The target was a LysR-family regulatory helix-turn-helix protein from Paracidovorax cattleyae.

Target sequence: MASMYLPHLAYLRAVIEHGSFAAAARVCGVSQPAVSHGMRMLQARFDAPLLVREGRRRVPTELALRVAAESRPLAEGIEALVPGGQGRHPAAPGCCAPA

Starting nanobody, numbered sequentially along the chain: QVQLQESGGGLVQAGGSLRLSCAVSGIDVSINMMYWYRQAPGKQRELVAIINRVGQPYYADSAKGRFTISRDNTKNTVYLQMDNLKPEDTAVYYCNAVTRIAEYWGQGTQVTVSS

Predicted starting complex, target first:
């Protein structure tokens, strides 16, 4: 199975959750170019668009919505295996924190 | 204690409309991710619509142009307006909330679309 860089998946979830690249960058604690780069890498990995323009907005495709939704329990499951990380951790690395 | 309670399902003829409601207690729908999913017998559960933390709606391809997700922050309730219903829309519809620390599911409401 090809490796998928977990931070890029977290960036996608943040973009969908907060509605912009700028907001996602702030929540994730990274630069906006890092979020944009992560989106390009994910689109290359899926060989499909994850964001498309509708007027002045970028809107997630159905694939992007499915990837974001399915990646969350996987990421949480892995985090639960980290020593001292049993259960949901409120200080999870920036991308999943509330605004 | 968080509770999600769906209502508004039922039997409707093809081409008809139905409005589902998800009454939420224990968390604030205005600042959390809220989803509608559906599951037909023998099929995997599938995403229908999302309203995100800032109130932006997104839709699966099967729902675009026919379904509208919305919320009423005064009633702490999320809605799914379903128009031009087709027999393929027959499923149990689930409300789902995702907060920073947990995921919550309603019990589901049956939607049946006859031809």
């Amino acid at each position: 199975m090809a490796s998928m860089y977990l931070p890029h998946l977290a960036y996608l979830r943040a973009v969908i959750e907060h509605g912009s690249f700028a907001a996602a960058a702030r929540v994730c604690g990274v630069s906006q170019p890092a979020v944009s780069h992560g989106m390009r890498m994910l689109q290359a990995r899926f060989d499909a668009p994850l964001l498309v323009r509708e007027g002045r907005r970028r809107v997630p495709t159905e694939l992007a919505l499915r990837v974001a939704a399915e990646s969350r329990p996987l990421a949480e499951g892995i985090e639960a295996l980290v020593p001292g990380g049993q259960g949901r951790h409120p200080a999870a690395p920036g991308c999943c924190a509330p605004a | 204690q968080v509770q999600l309670q769906e209502s508004g399902g039922g039997l409707v003829q093809a081409g008809g409309s139905l409005r589902l409601s998800c009454a939420v207690s224990g968390i604030d729908v205005s600042i959390n991710m809220m989803y509608w999913y559906r599951q037909a017998p023998g099929k995997q559960r599938e995403l229908v619509a999302i309203i995100n933390r800032v109130g932006q709606p997104y839709y699966a391809d099967s729902a675009k142009g026919r379904f509208t997700i919305s919320r009423d922050n005064t009633k702490n309730t999320v809605y799914l307006q379903m128009d031009n219903l087709k027999p393929e829309d027959t499923a149990v519809y689930y409300c789902n909330a995702v907060t920073r620390i947990a995921e919550y599911w309603g019990q589901g409401t049956q939607v049946t679309v006859s031809s």

All structures and binding outcomes described here were computed, and none was measured in an assay.

## Design 1: N52Y, Q56S and Y58V

When N52Y, Q56S and Y58V were put into CDR2, predicted affinity fell sharply, and no reliable pose emerged. Binder N52 had hydrogen-bonded to the backbone of target I16 and rested against E17, while binder Y58 had covered target I16, V59, P60 and L65. Binder Q56 had only grazed the target. Tyrosine may have been too bulky at 52, or valine too small at 58.

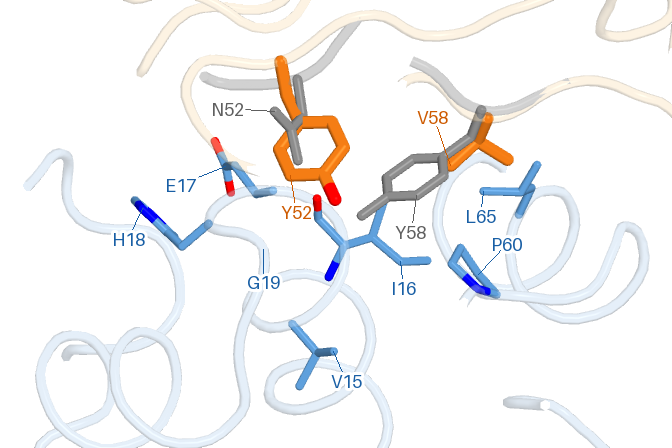
Y58V and N52Y, laid onto the earlier pose near target I16, E17 and L65, with old side chains gray, new ones orange and target residues blue. Here and below, any dashes link polar atoms that lie close in one sampled model; some don't hold up in repeat predictions, and the text doesn't count them.

## Design 2: R53A and R100L

R53A and R100L left the nanobody a far weaker predicted binder, with no dependable placement. In CDR2, R53 had formed a salt bridge and a backbone hydrogen bond with target E17, and in CDR3, R100 had lain against target A97. Two long, positive side chains were removed together, so neither loss could be blamed alone.

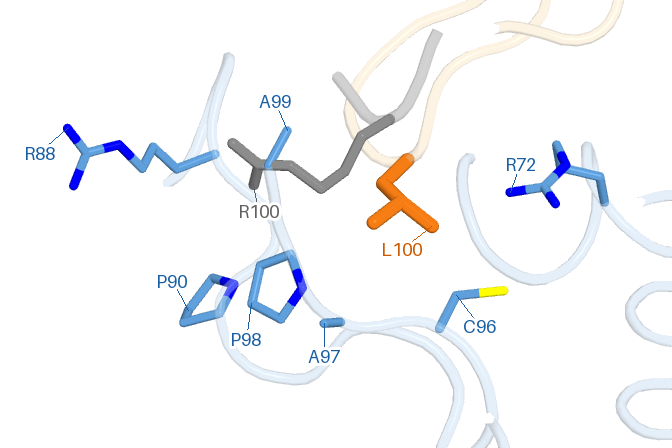
R100L beside target R72, A97, P98 and A99.

## Design 3: R53N and I101V

In predicted binding, the variant with R53N and I101V was essentially unchanged, and it was not kept. Binder N53 retained the backbone hydrogen bond and packing with target E17 but gave up the salt bridge and the contact with target P98. Binder position 101, in CDR3, made no steady contact with either side chain. The salt bridge therefore appeared dispensable.

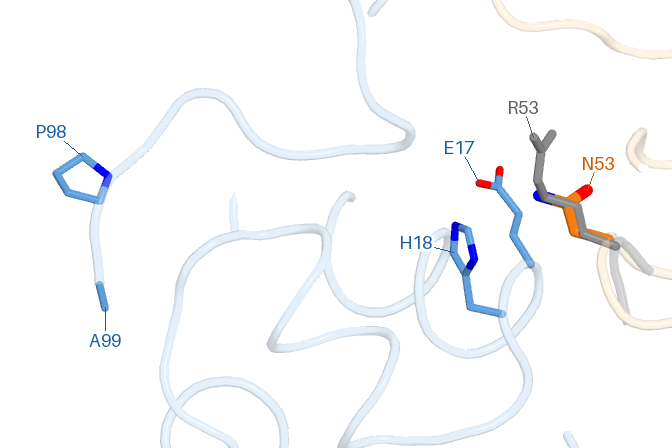
R53N beside target E17, H18 and P98.

## Design 4: N52V, Y58H and I101L

Once N52V, Y58H and I101L were introduced, the nanobody became a much weaker predicted binder and could not be placed confidently. Valine lacks the amide of binder N52, which had hydrogen-bonded to target I16, and histidine offers less nonpolar surface than tyrosine to the patch around target L65. These seemed likelier causes than the change to binder I101, which had no lasting contact.

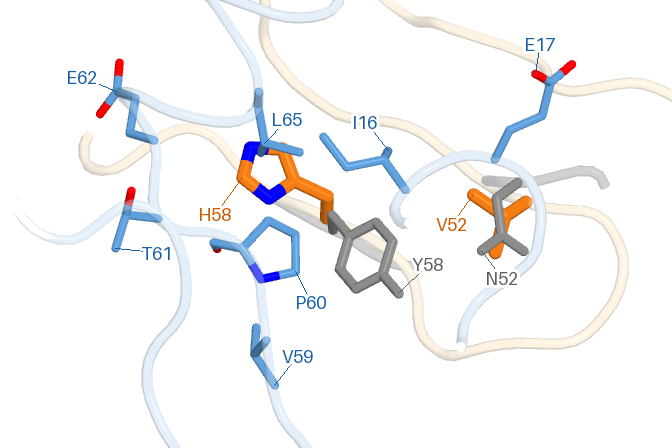
Y58H and N52V, laid onto the earlier pose near target I16, E17, P60 and L65.

## Design 5: M33G and N52L

The predicted interface with M33G and N52L was far poorer than that of the starting design, still the best design so far. Both M33, in CDR1, and binder N52 had leaned on target E17. Glycine removed one side chain, and leucine removed the hydrogen-bonding group of the other. Either could explain why no convincing pose remained.

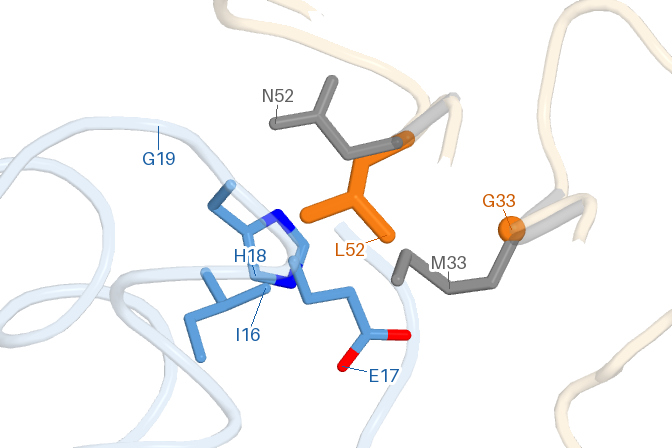
N52L and M33G, laid onto the earlier pose near target I16, E17 and H18.

## Design 6: M33Q and V98N

The effect of M33Q and V98N on predicted binding was favorable, and this became the best design so far. Binder Q33 still sat against target E17, and N98, in CDR3, met target R72 as valine had. Polar amides may have suited these charged neighbors, but the unchanged contacts did not explain the gain or assign it to one replacement.

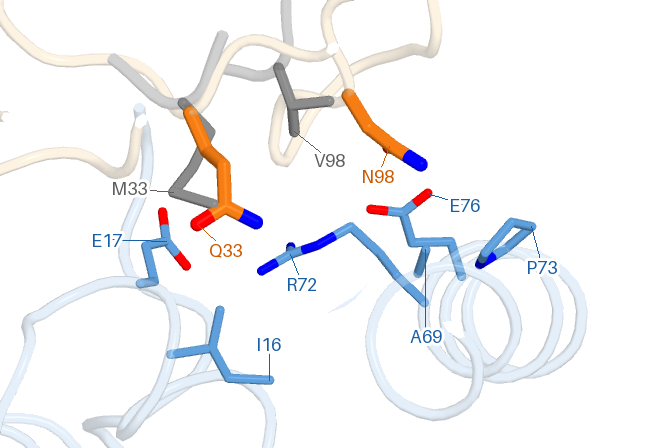
V98N and M33Q beside target E17, A69 and R72.

## Design 7: Q33M and R53L

When Q33M and R53L were put into the binder, predicted affinity rose, and both were carried forward. The restored methionine stayed against target E17. Binder L53 lost the salt bridge to that glutamate but kept the packing and the backbone hydrogen bond, which requires no charged side chain. Binder N98 also eased away from target R72. Nonpolar packing at 53 seemed sufficient, although its contribution was not isolated.

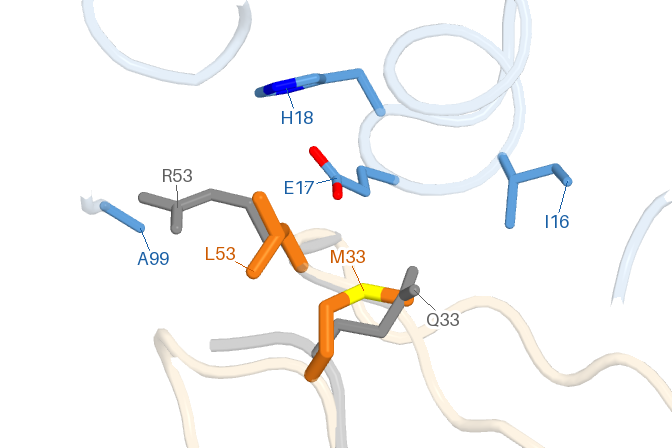
R53L and Q33M beside target I16, E17 and H18.

## Design 8: Y58N and R100S

Y58N and R100S left the nanobody a weaker predicted binder. Binder N58 reached target P60 and L65 but no longer I16 or V59, whereas binder S100 preserved arginine's contact with target P98. A new hydrogen bond from binder Q56 to target R57 and packing of binder D61 against target E62 did not compensate. Reduced hydrophobic coverage at 58 and lost charge at 100 were both plausible causes.

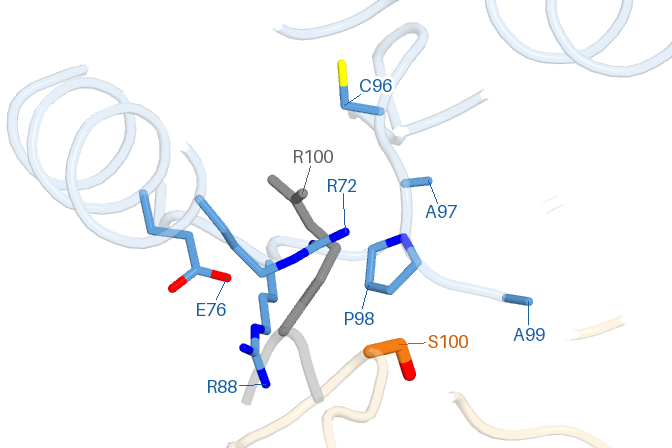
R100S beside target R72, E76 and P98.

## Design 9: Y58D, N98E and R100A

Predicted binding of the variant with Y58D, N98E and R100A was severely impaired, and its pose was uncertain. Aspartate put a charge where binder Y58 had covered a hydrophobic patch, probably a costly place to shed water. Binder N98 had only brushed target A69 and R72, while binder R100 had rested on target P98, so shortening the latter side chain may also have mattered.

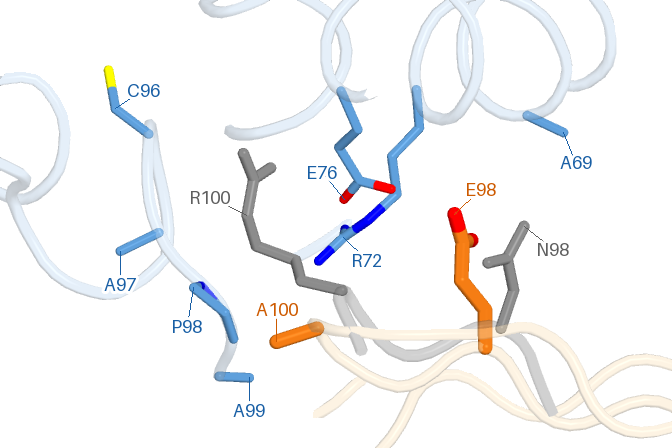
R100A and N98E, laid onto the earlier pose near target A69, R72 and P98.

## Design 10: L53R and R100E

With L53R and R100E introduced, the nanobody was predicted to bind far more weakly and had no trustworthy pose. Binder L53 had adjoined target E17, and binder R100 target P98. Arginine at 53 had been compatible with the starting pose, which cast suspicion on the charge reversal at 100, but both could have contributed.

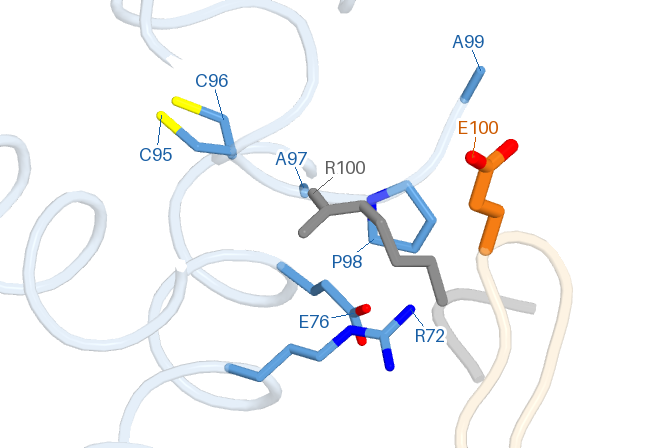
R100E beside target R72, E76 and P98.

## Design 11: I50V, Q56E and R100K

The modelled interface with I50V, Q56E and R100K was better than that of the best design so far, and all three were kept. In CDR2, the smaller V50 still touched target L65, while E56 only skimmed target R57, against which glutamine had packed. Binder K100 reached target A99 as well as P98, and Y35, in CDR1, gained contact with target A69. The nanobody may have settled more snugly, though no single replacement could be credited.

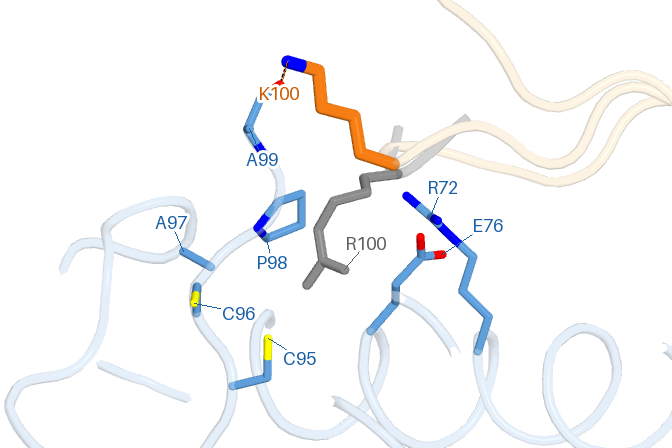
R100K beside target E76, P98 and A99.

## Design 12: Y35D, N98S and I101K

The effect of Y35D, N98S and I101K on computed binding was strongly detrimental, leaving no well-defined complex. Binder Y35 had lain against target A69, whereas binder N98 and I101 had made only glancing contacts. Exchanging an aromatic ring for a short acid beside a nonpolar alanine was a plausible, but unisolated, cause.

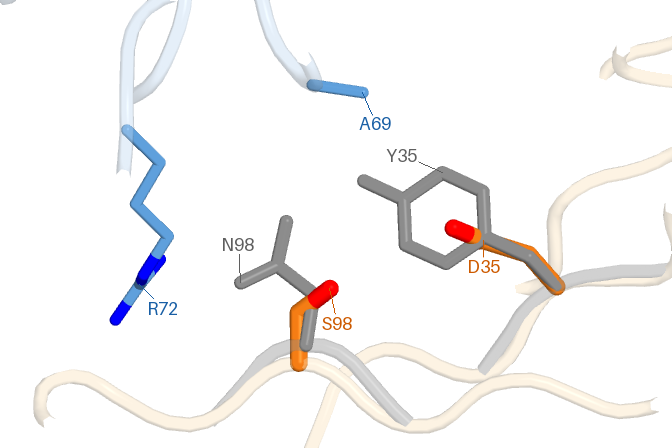
N98S and Y35D, laid onto the earlier pose near target A69 and R72.

## Design 13: L53R, Y58W and A102N

When L53R, Y58W and A102N were made, expected affinity dropped steeply, and the nanobody could not be positioned reliably. Tryptophan, though aromatic, may have been too large for the site of binder Y58 among target I16, V59, P60 and L65. However, arginine also replaced the leucine beside target E17, and A102, in CDR3, had lightly touched target E76.

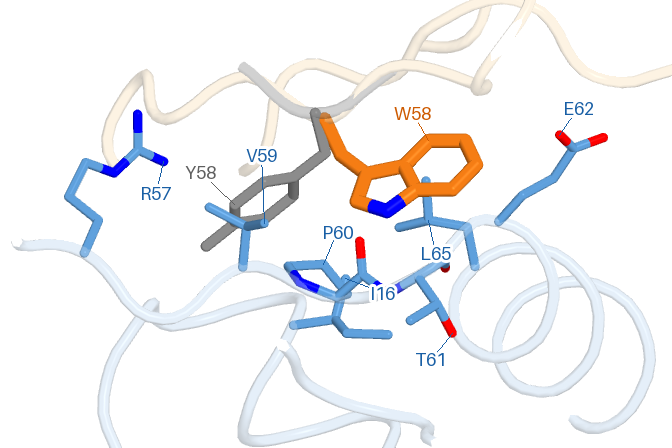
Y58W, laid onto the earlier pose near target I16, V59, P60 and L65.

## Design 14: N98D and T99Y

N98D and T99Y, both in CDR3, made the nanobody a weaker predicted binder. Binder D98 packed against the oppositely charged target R72, but the backbone hydrogen bond from binder T99 to that arginine disappeared, and tyrosine found no stable partner. Binder Y35, V50 and K100 also lost their contacts with target A69, L65 and P98, respectively. The loop change thus seemed to disturb the wider interface.

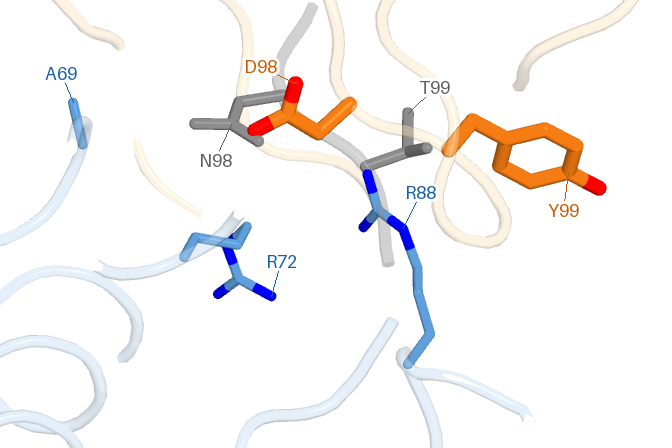
N98D and T99Y beside target A69, R72 and R88.

## Design 15: V50Y and N98S

In modelled binding, the variant with V50Y and N98S was greatly impaired and lacked a credible pose. Binder V50 had shared target L65 with binder L47 and Y58, probably leaving little room for another ring. Binder N98 had made only marginal contact with target A69 and R72, although a cost from serine could not be excluded.

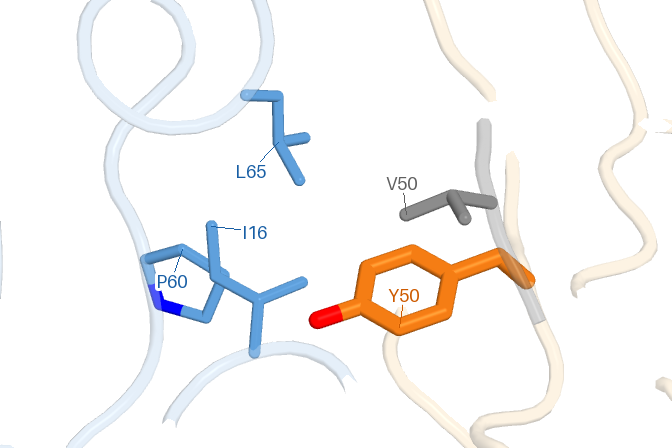
V50Y beside target I16, P60 and L65.

## Design 16: L53R and K100S

Once L53R and K100S were introduced, the nanobody became a far weaker predicted binder. Binder R53 regained the salt bridge with target E17 but lay near the like charge of target R72. Binder S100 stayed against target P98 and A99 and added a hydrogen bond to the latter's backbone. Repulsion at 53 or the lost positive charge at 100 may have outweighed these new bonds.

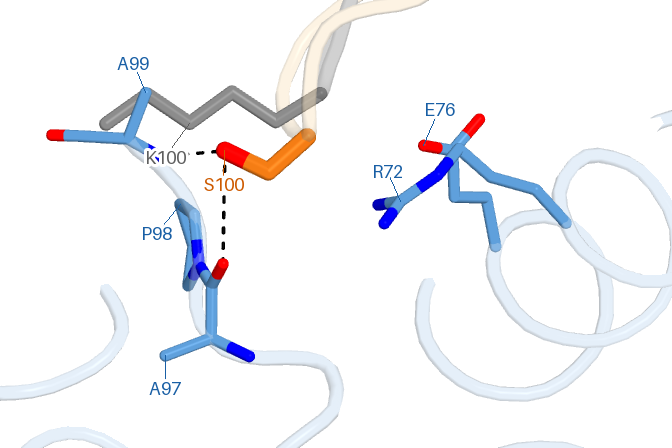
K100S beside target E76, P98 and A99.

## Design 17: K100R and I101G

The predicted interface with K100R and I101G was about equal to that of the best design so far, which was retained. Binder R100 touched target P98 but not A99, while the backbone of binder G101 hydrogen-bonded to target E76, which isoleucine had scarcely reached. These changes may have offset each other, and the result was consistent with either basic residue serving at 100.

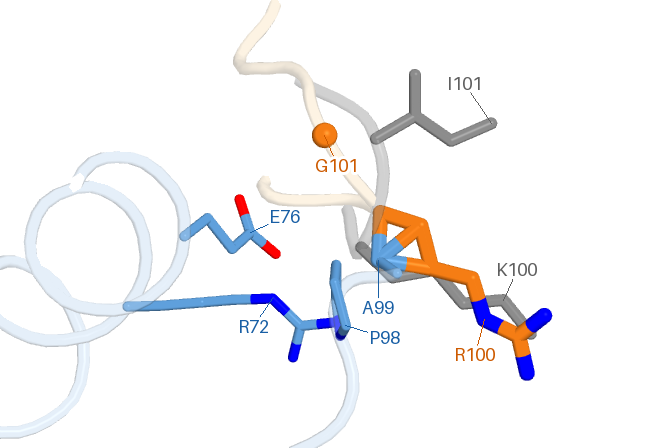
K100R and I101G beside target E76, P98 and A99.

## Design 18: Y35R and V54F

The predicted effect of Y35R and V54F on binding was highly unfavorable, and the pose was unresolved. Binder Y35 had rested on target A69, and V54, in CDR2, on target H18. Arginine may have brought charge into a nonpolar contact, or phenylalanine may have crowded the histidine.

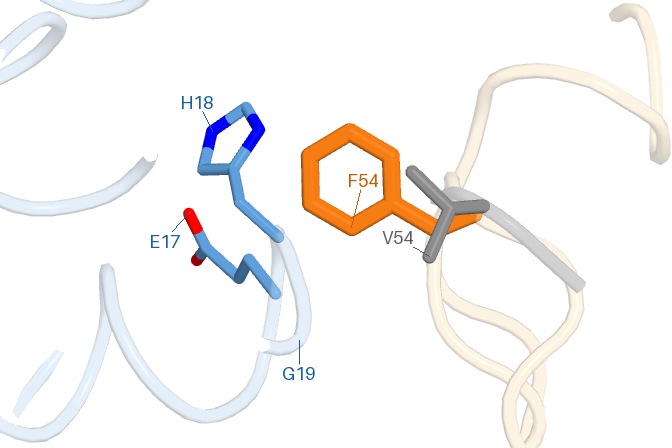
V54F, laid onto the earlier pose near target E17, H18 and G19.

## Design 19: D28P and E56Q

When D28P and E56Q were put into the binder, predicted affinity roughly held, and neither was adopted. Position 28, in CDR1, had no persistent target contact before or after. Binder Q56, like the glutamate, only grazed target G19 and R57, suggesting that charge at this peripheral position mattered little.

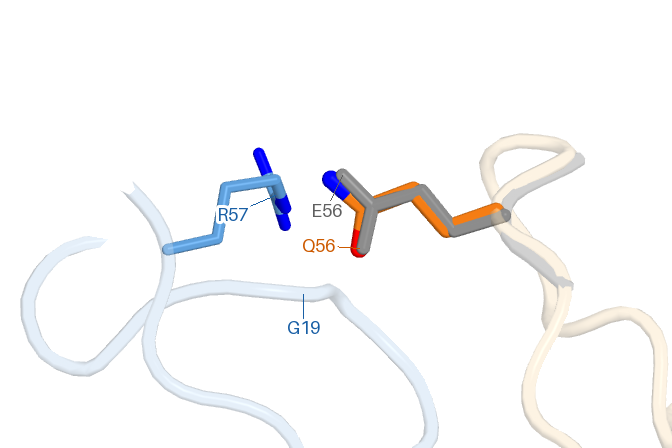
E56Q beside target G19 and R57.

## The final design and the target's preferences

Design 11 was the best overall. It differed from the start by I50V, R53L, Q56E, V98N and R100K, and was predicted to bind far better, with a confidently modelled interface.

Final sequence: QVQLQESGGGLVQAGGSLRLSCAVSGIDVSINMMYWYRQAPGKQRELVAVINLVGEPYYADSAKGRFTISRDNTKNTVYLQMDNLKPEDTAVYYCNANTKIAEYWGQGTQVTVSS

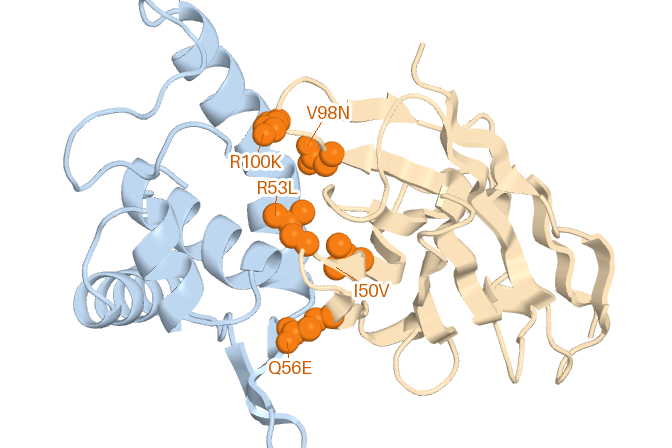
The whole final complex, with the target pale blue, the binder pale orange and side chains that differ from the start as orange spheres.

Because replacements always came in groups, preferences at single positions remained inferences. The predictions favored covering the hydrophobic patch of target I16, V59, P60 and L65 with binder Y58, supported by framework L47 and a compact aliphatic residue at 50. Along target I16 to H18, they favored a binder with hydrogen-bonding asparagine at 52, leucine at 53 with its backbone bonded to target E17, and packing from M33 and V54. Elsewhere, they favored binder Y35 against target A69, the backbone bond from binder T99 to target R72, and lysine or arginine at binder position 100 beside the target's C-terminal residues.

Binder positions 28, 56 and 101 appeared more tolerant. The predictions disfavored designs that replaced binder N52 or Y58, put a charge at 35, placed aromatic rings at 50, 54 or 99, restored arginine in place of L53, or removed the positive charge at 100.